# Redesigning a minibinder against a Paenibacillus creatininase family protein

The target is a creatininase family protein from Paenibacillus, possibly a single domain of it. The binder is a 77-residue minibinder.

Target sequence: MSWKAFAGSVIRNIVLLNAHDANMGPARTAAEHVTGTYPDASFLLINWWQMASVEFTQRMGLFQGTAGRGHGGPYEMSAVKAFRPEMVTVQDSDLEFDAGPPLSPVPYVLVEGTPQGWHGYTGRIRQCSLEAGQIIVEEASRNMNLLIQEWLARRTDKKKE

Starting binder: MKKKEELFVKDMLAPFAKYLAKIDGDFALILFGDPKDSDSDDDDIPVYAAVFRNGKVEPRYIDSEDDIEEVLEELIS

A model of the two together, with the target as the first chain:
């Protein structure tokens, strides 16, 4: 089945929802190339983990005052547990590592190689819980909905111009 | 769609669909997953898609892809 048959009609408004940090570079490049050919297309690129803020999760008391962030940390694994609880197993023997504080409250992109001695996950993984995950997913879903609504409203206004 | 991948699409999209289906407007959502979640050994990226139209969502797994641009170009062309 072709992509056009799947969509049923021409669609020019596309959300690119990213579940893995390494995909965002290629996805952005692909979207930029495609809009060069089809200038009426619009791509909204979203990293799911950014849809609930650190301020929100701290205000909700989810990770005992920490951000809970980091690759495979309790923030991300709690959200995975809300979707697929069987995919998340935290053993009592797991070592907990703290990612430390962010460099700055302002946004940035830091790209580094894998640290020596890193176990493949970051943060206090034992703080992972189904309850935290449900709260995170609900907040992320709410913010994503608001973002997409505003984007689509602007797309409709542009067509009228 | 493979049984494992069907469950992932349903479970990943179901919470978002609850909110997203209320949106006034038609759009497609493409989810790019972690290569580790694919059954493929090729480092292909699992791609999941849904069309949101008239308050409904039609989810579909689109098998592993090694070229995100081809997926987008086919969808938009």
């Amino acid at each position: 089945m072709s992509w056009k048959a799947f969509a049923g009609s021409v669609i020019r408004n596309i959300v690119l929802l990213n579940a893995h940090d390494a995909n965002m570079g290629p996805a952005r490049t692909a979207a930029e190339h495609v809009t060069g050919t089809y200038p009426d297309a619009s791509f909204l690129l979203i990293n799911w983990w950014q849809m609930a803020s650190v301020e929100f999760t701290q205000r909700m008391g989810l990770f005992q005052g920490t951000a809970g962030r980091g690759h495979g940390g309790p923030y991300e694994m709690s959200a995975v547990k809300a979707f697929r609880p069987e995919m998340v197993t935290v053993q009592d023997s797991d070592l907990e590592f703290d990612a430390g504080p962010p460099l700055s409250p302002v946004p940035y992109v830091l790209v580094e190689g894998t640290p020596q001695g890193w176990h493949g996950y970051t943060g206090r993984i034992r703080q992972c819980s189904l309850e935290a995950g449900q709260i995170i997913v609900e907040e992320a879903s709410r913010n994503m909905n608001l973002l997409i609504q505003e984007w689509l409203a602007r797309r409709t206004d542009k067509k009228k111009e | 769609m493979k049984k494992k991948e069907e469950l992932f699409v349903k479970d990943m999209l179901a919470p978002f669909a609850k909110y997203l289906a209320k949106i006034d407007g038609d759009f497609a959502l493409i989810l790019f997953g972690d290569p580790k979640d694919s059954d493929s050994d090729d480092d292909d990226i699992p791609v999941y898609a849904a069309v949101f139209r008239n308050g409904k969502v039609e989810p579909r797994y689109i098998d592993s892809e090694d070229d995100i641009e081809e997926v987008l170009e086919e969808l938009i062309s």

The site centers on a target strand running from N13 to N18. Helices flank it, presenting F83, M144 and I148 on one side and N23, A27 and A30 on the other. The binder pairs its first strand with the target's through backbone hydrogen bonds and lays a helix on either side.

All structures here are computed, and the binding outcomes are estimated from them rather than measured. Each mutant is compared with its parent, the best design up to that point.

## L20W and F32L

The binder bearing L20W and F32L is predicted to engage the target about as tightly as the parent does. In the binder's first helix, L20 rests on target N145, whereas tryptophan finds no steady partner. On the binder's first strand, L32 gives up phenylalanine's contact with target L16 but keeps the backbone pairing, so the ring looks dispensable. The starting design remains the parent.

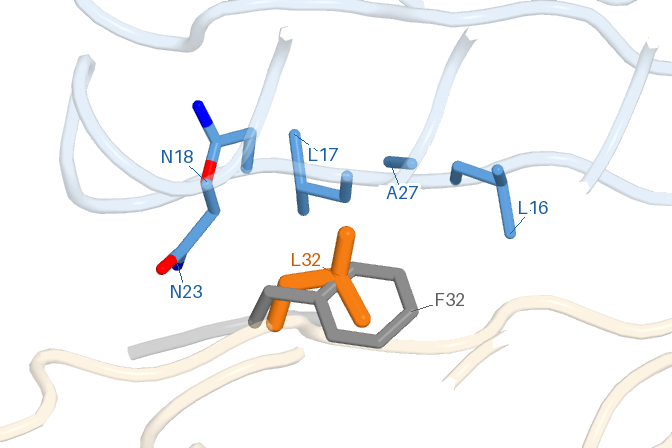
F32L near target L16, N18 and N23, with the old side chain gray, the new one orange and target residues blue. These views use one predicted model apiece and draw its polar contacts as dashes; the text goes by what most predictions agree on, which may be fewer bonds.

## D34F and I45L

With D34F and I45L, modelled binding is flat against the parent. Both sit in binder loops. F34 lies against target H20 just as aspartate does, while L45 only grazes target N23, which isoleucine contacts properly. A greasier side chain at 34 reaches nothing new, and neither change is kept.

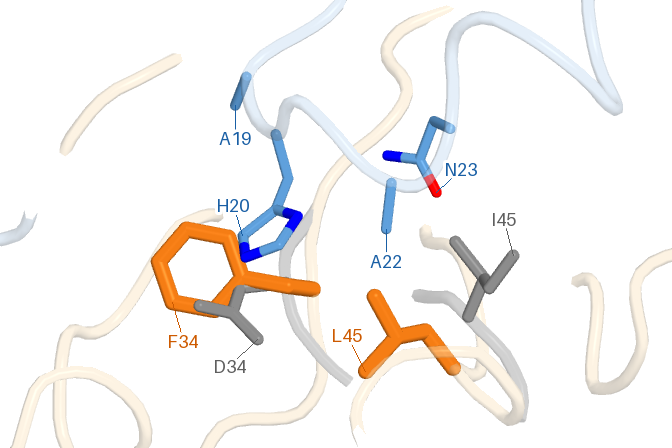
D34F and I45L beside target H20 and N23.

## F27W, D34I and I68L

F27W, D34I and I68L together leave predicted binding essentially unchanged. Binder F27, on the first strand, sits among target N13, V15, I148 and L152, and tryptophan retains all but I148. I34 still meets target H20. In the binder's second helix, L68 holds target A27 and A30 but lets go of P26. These hydrophobic replacements seem tolerated, but the parent stays.

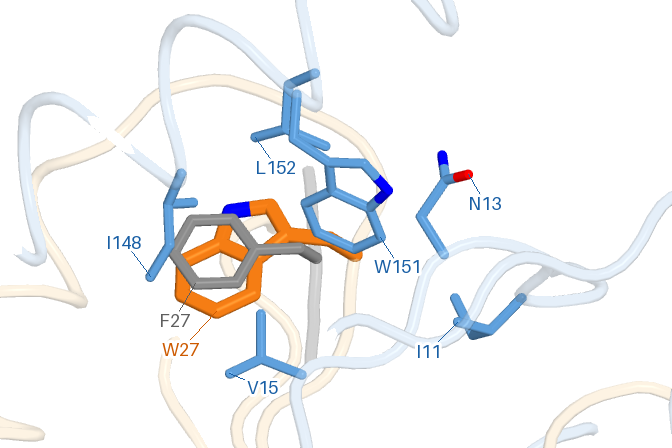
F27W among target N13, V15, I148 and L152.

## L31N and S77F

The binder bearing L31N and S77F is expected to engage the target less tightly than the parent does. L31, on the pairing strand, leans on target L17, which asparagine hardly reaches. The C-terminal F77 meets target Y38, as serine already does. The salt bridge from binder D11 to target R84 also disappears. A polar amide is probably a poor neighbor for leucine, though either change could be responsible.

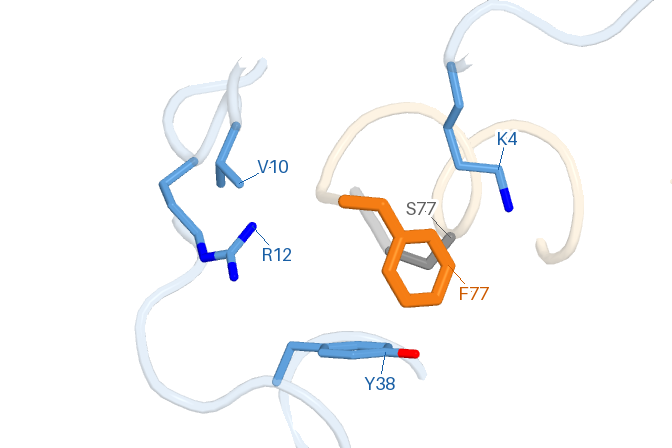
S77F next to target R12 and Y38.

## P15F and I30F

For P15F and I30F, computed binding is up. In the binder's first helix, P15 touches target F83 and V137, and phenylalanine extends that to E138 and S141. It also restores a backbone NH, which should suit a helix. Binder K4, F8 and D11 gain contacts around target F83 and M87. On the strand, F30 has the same partners as isoleucine, including target I14 and L16. The contacts suggest position 15 matters more, without isolating it. This mutant becomes the parent.

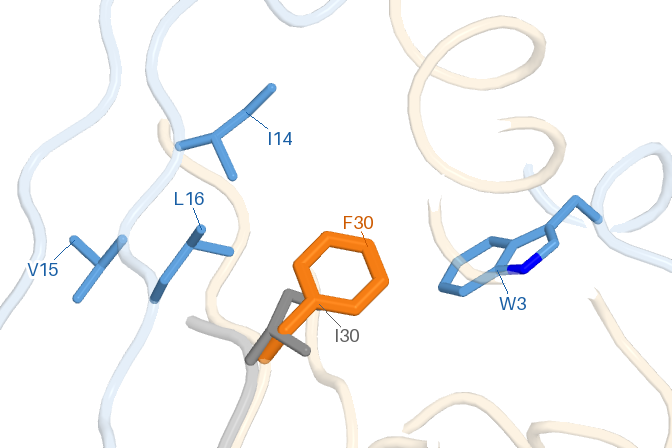
I30F against target I14, V15 and L16.

## K4N, L20T and F27H

K4N, L20T and F27H sharply weaken predicted binding. Binder N4 keeps lysine's contact with target M87. In this parent, L20 sits on target M144 and I148, which the shorter threonine barely reaches. H27 keeps target N13 and L152 but loses V15, I148 and W151. Smaller, more polar side chains at 20 and 27 likely leave this hydrophobic patch poorly covered, and the mutant is dropped.

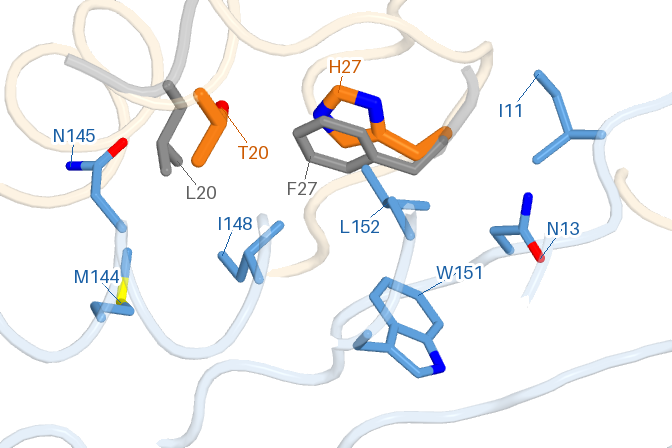
F27H and L20T near target M144, I148, W151 and L152.

## F30V and F32L

The binder bearing F30V and F32L is modelled to engage the target more tightly than the parent does. V30 keeps target L16 but releases I14, and L32 keeps target N23 but releases L16. The backbone pairing holds, and binder I68 picks up target P26 and A27.

Valine favors strands, and trimming both rings may let the binder's second helix settle closer. F32L made no apparent difference alongside L20W, so the gain may depend on V30 or on this parent. Both changes carry forward.

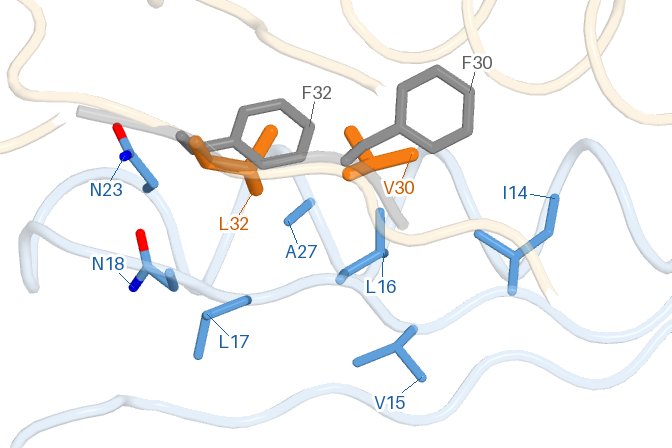
F32L and F30V along target I14, L16 and N23.

## L29K and I68V

With L29K and I68V, predicted binding is far down. Binder L29 covers target V15 and L17, whereas lysine only brushes V15. V68 keeps target A30 but loses P26 and A27. Placing a charge against the strand's hydrophobic face is a plausible cause, although the shorter side chain at 68 may contribute. The parent stands.

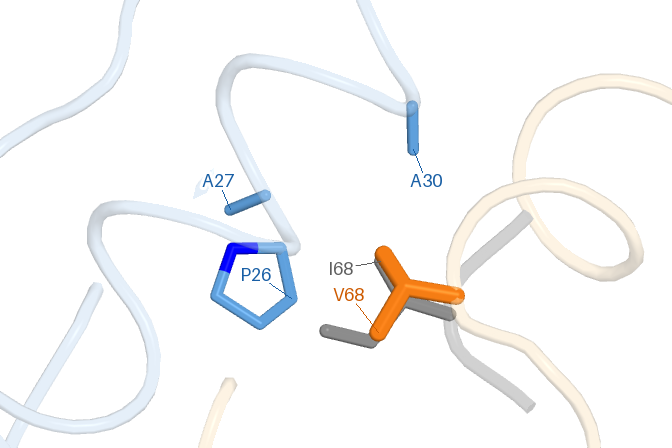
I68V facing target P26, A27 and A30.

## K4L and F8L

K4L and F8L leave computed binding about where it was. Near the start of the binder's first helix, L4 meets target M87 as lysine does. L8 keeps target F83 but loses phenylalanine's reach to V80 and M87. This end of the helix appears to tolerate some lost packing, unless the changes offset each other. Neither is adopted.

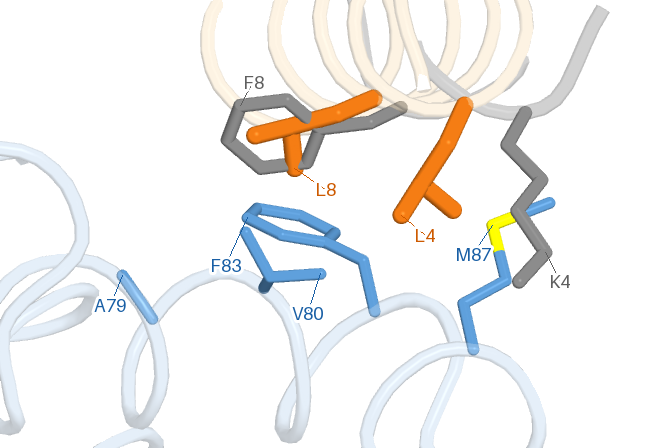
F8L and K4L by target V80, F83 and M87.

## L20Y and I45T

The binder bearing L20Y and I45T is predicted to hold the target less tightly than the parent does. Y20 stays on target M144 but trades I148 for N145. T45 retains the loop's contact with target N23 and adds a hydrogen bond to it. That bond may do little more than replace one to water. Losing I148 could matter, but tryptophan at 20 was tolerated in the starting design, so the cause is uncertain.

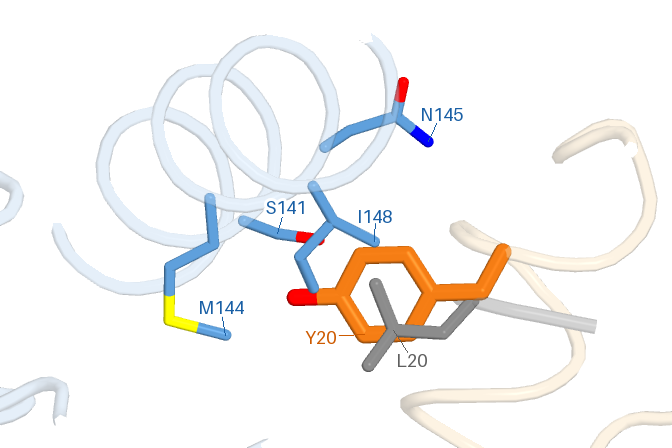
L20Y beside target M144, N145 and I148.

## I23Q and L32N

For I23Q and L32N, expected binding is down. Binder I23, in the loop before the first strand, rests on target N145, I148 and Q149, and glutamine adds hydrogen bonds to N145 and Q149. N32 likewise forms new bonds to target N18 and N23. Meanwhile, binder L29 loses target L17 and binder I68 loses target P26. The new bonds apparently fail to repay the lost packing and the cost of burying amides.

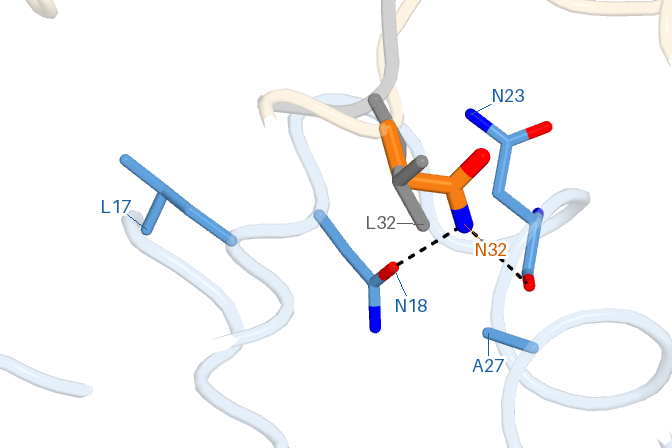
L32N near target N18 and N23.

## D26L and I76V

D26L and I76V greatly weaken modelled binding, and the binder shifts on the target. Binder loop residue D26 makes a backbone hydrogen bond with target N13, whereas leucine lies against V15 and W151. At the end of the second helix, V76 keeps contact with target I14 and Y38 and adds F43, but loses the backbone bond to R12.

Binder F27 and L29 both form new backbone bonds with target V15, suggesting that the strand pairing has slipped. Either change could trigger this, and neither is kept.

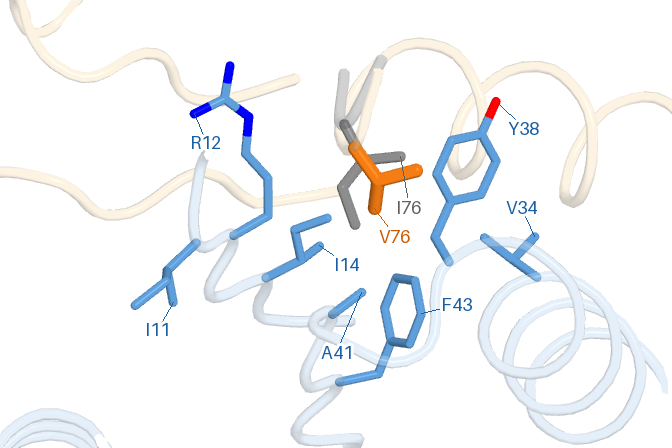
I76V among target R12, I14, Y38 and F43.

## V30A and L75Y

The binder bearing V30A and L75Y is computed to engage the target less tightly than the parent does. A30 preserves the backbone pairing but no longer reaches target L16, which isoleucine, phenylalanine and valine all contact. In the second helix, L75 only skims the target, while tyrosine reaches target W3 and I14. Alanine may be too small and too weak a strand former, though the tyrosine cannot be cleared.

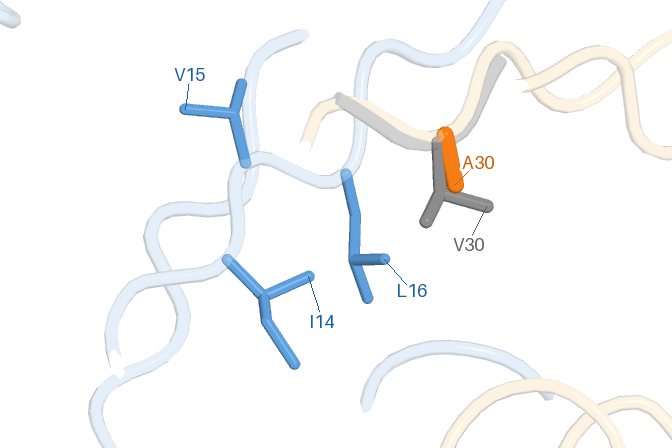
V30A opposite target I14, V15 and L16.

## L32M and R53K

With L32M and R53K, predicted binding is level with the parent. M32 adds target L16, N18 and A27 to leucine's contacts, but binder I68 loses target P26, A27 and A30, so the gains and losses may cancel. On the binder's second strand, K53 still hydrogen-bonds to target S9, while giving up arginine's contact with target I11. The parent is retained.

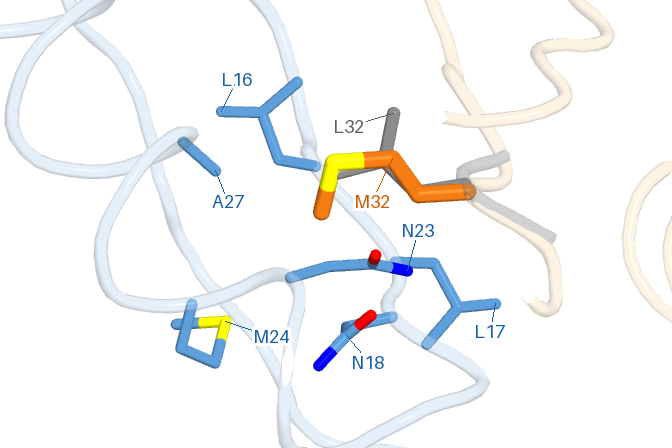
L32M reaching toward target L16, N18, N23 and A27.

## K4I, M12L and E74K

K4I, M12L and E74K strengthen predicted binding. Binder I4 stays on target M87, and L12 keeps target W48 while releasing F83. Nearby, binder L7 gains target M87 and binder F8 gains target W48, which suggests a better-seated first helix on this hydrophobic surface. Position 74, in the second helix, has no steady target contact before or after, so contacts cannot explain any effect of that charge reversal. All three changes pass into the new parent.

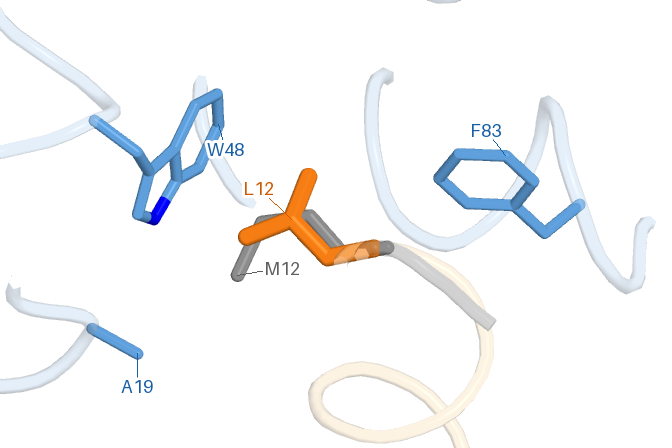
M12L next to target W48 and F83.

## F27L and S77V

The binder bearing F27L and S77V is expected to engage the target far less tightly than the parent does. Like histidine, L27 keeps target N13 and L152 but loses V15 and I148. V77 makes firmer contact with target Y38 than serine does, while neighboring binder I76 loses its packing against target R12. Position 27 seems to need a large ring as well as hydrophobicity, although both replacements of S77 also appear in mutants that fare worse.

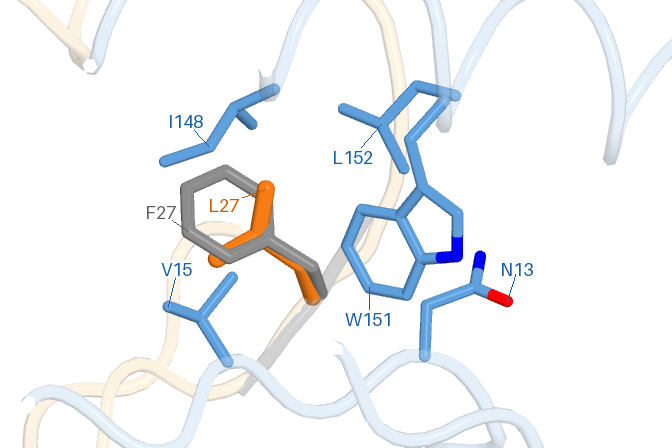
F27L among target N13, V15, I148 and L152.

## F27Y and R53F

For F27Y and R53F, modelled binding is down. Y27 keeps all of phenylalanine's partners and adds target W151. F53 loses arginine's contact with target I11, and binder V51 loses I11 too. Loosening that edge or burying the tyrosine hydroxyl could each be costly, and this pair cannot separate them. The parent stays.

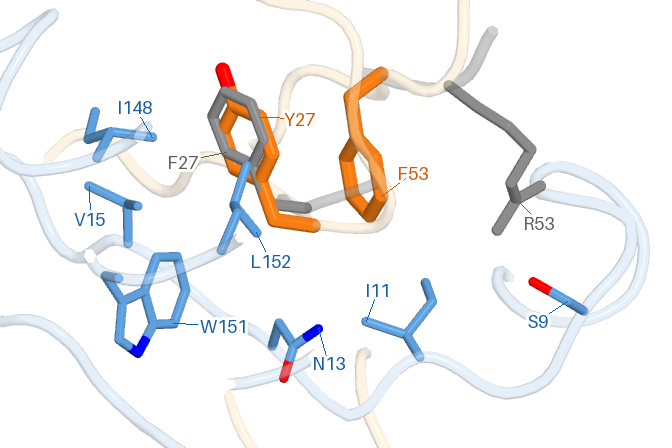
F27Y and R53F with target S9, I11, V15, I148 and W151.

## The resulting design

The best design overall is the mutant that introduced K4I, M12L and E74K. It also carries P15F, I30V (by way of phenylalanine) and F32L. Its predicted binding is far better than the starting design's, and its interface is modelled with confidence.

Final binder: MKKIEELFVKDLLAFFAKYLAKIDGDFALVLLGDPKDSDSDDDDIPVYAAVFRNGKVEPRYIDSEDDIEEVLEKLIS

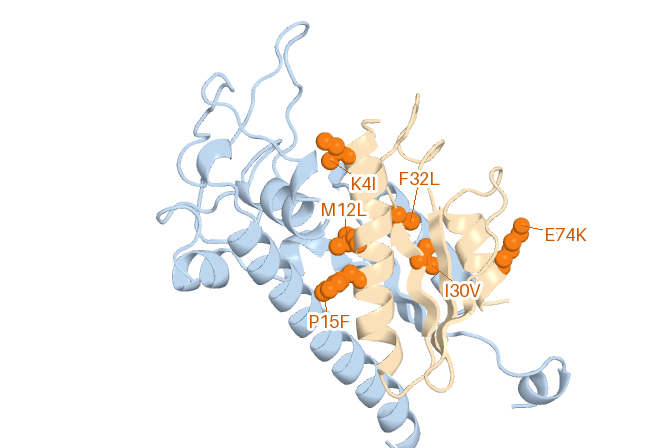
The whole final complex, with the target pale blue, the binder pale orange and side chains that differ from the start as orange spheres.

## What this target wants from a binder

The predictions favor a binder strand, residues 28 to 32, paired with target N13 through A19. They prefer leucines at binder 29 and 31 over target L17, and moderately sized hydrophobics such as V30 and L32 between them and just beyond. Binder F27 suits the patch around target V15, I148 and L152, with tryptophan tolerated and L20 and I23 alongside.

On the binder's first helix, the favored set is I4, F8, L12 and F15, covering target M87, W48, F83 and V137, with D11 paired to target R84. On the second, I68, L72 and I76 cover the surface from target P26 to F43. Binder position 34 appears permissive.

Because the changes come in groups, the cautions are inferences. The predictions disfavor polar or charged replacements at binder 23, 29, 31 and 32, even those that add hydrogen bonds. They also argue against smaller side chains at 27, alanine at 30, and disturbing D26, I76 or S77. Keeping the strand in register and its hydrophobic neighbors covered appears to count for more than adding contacts.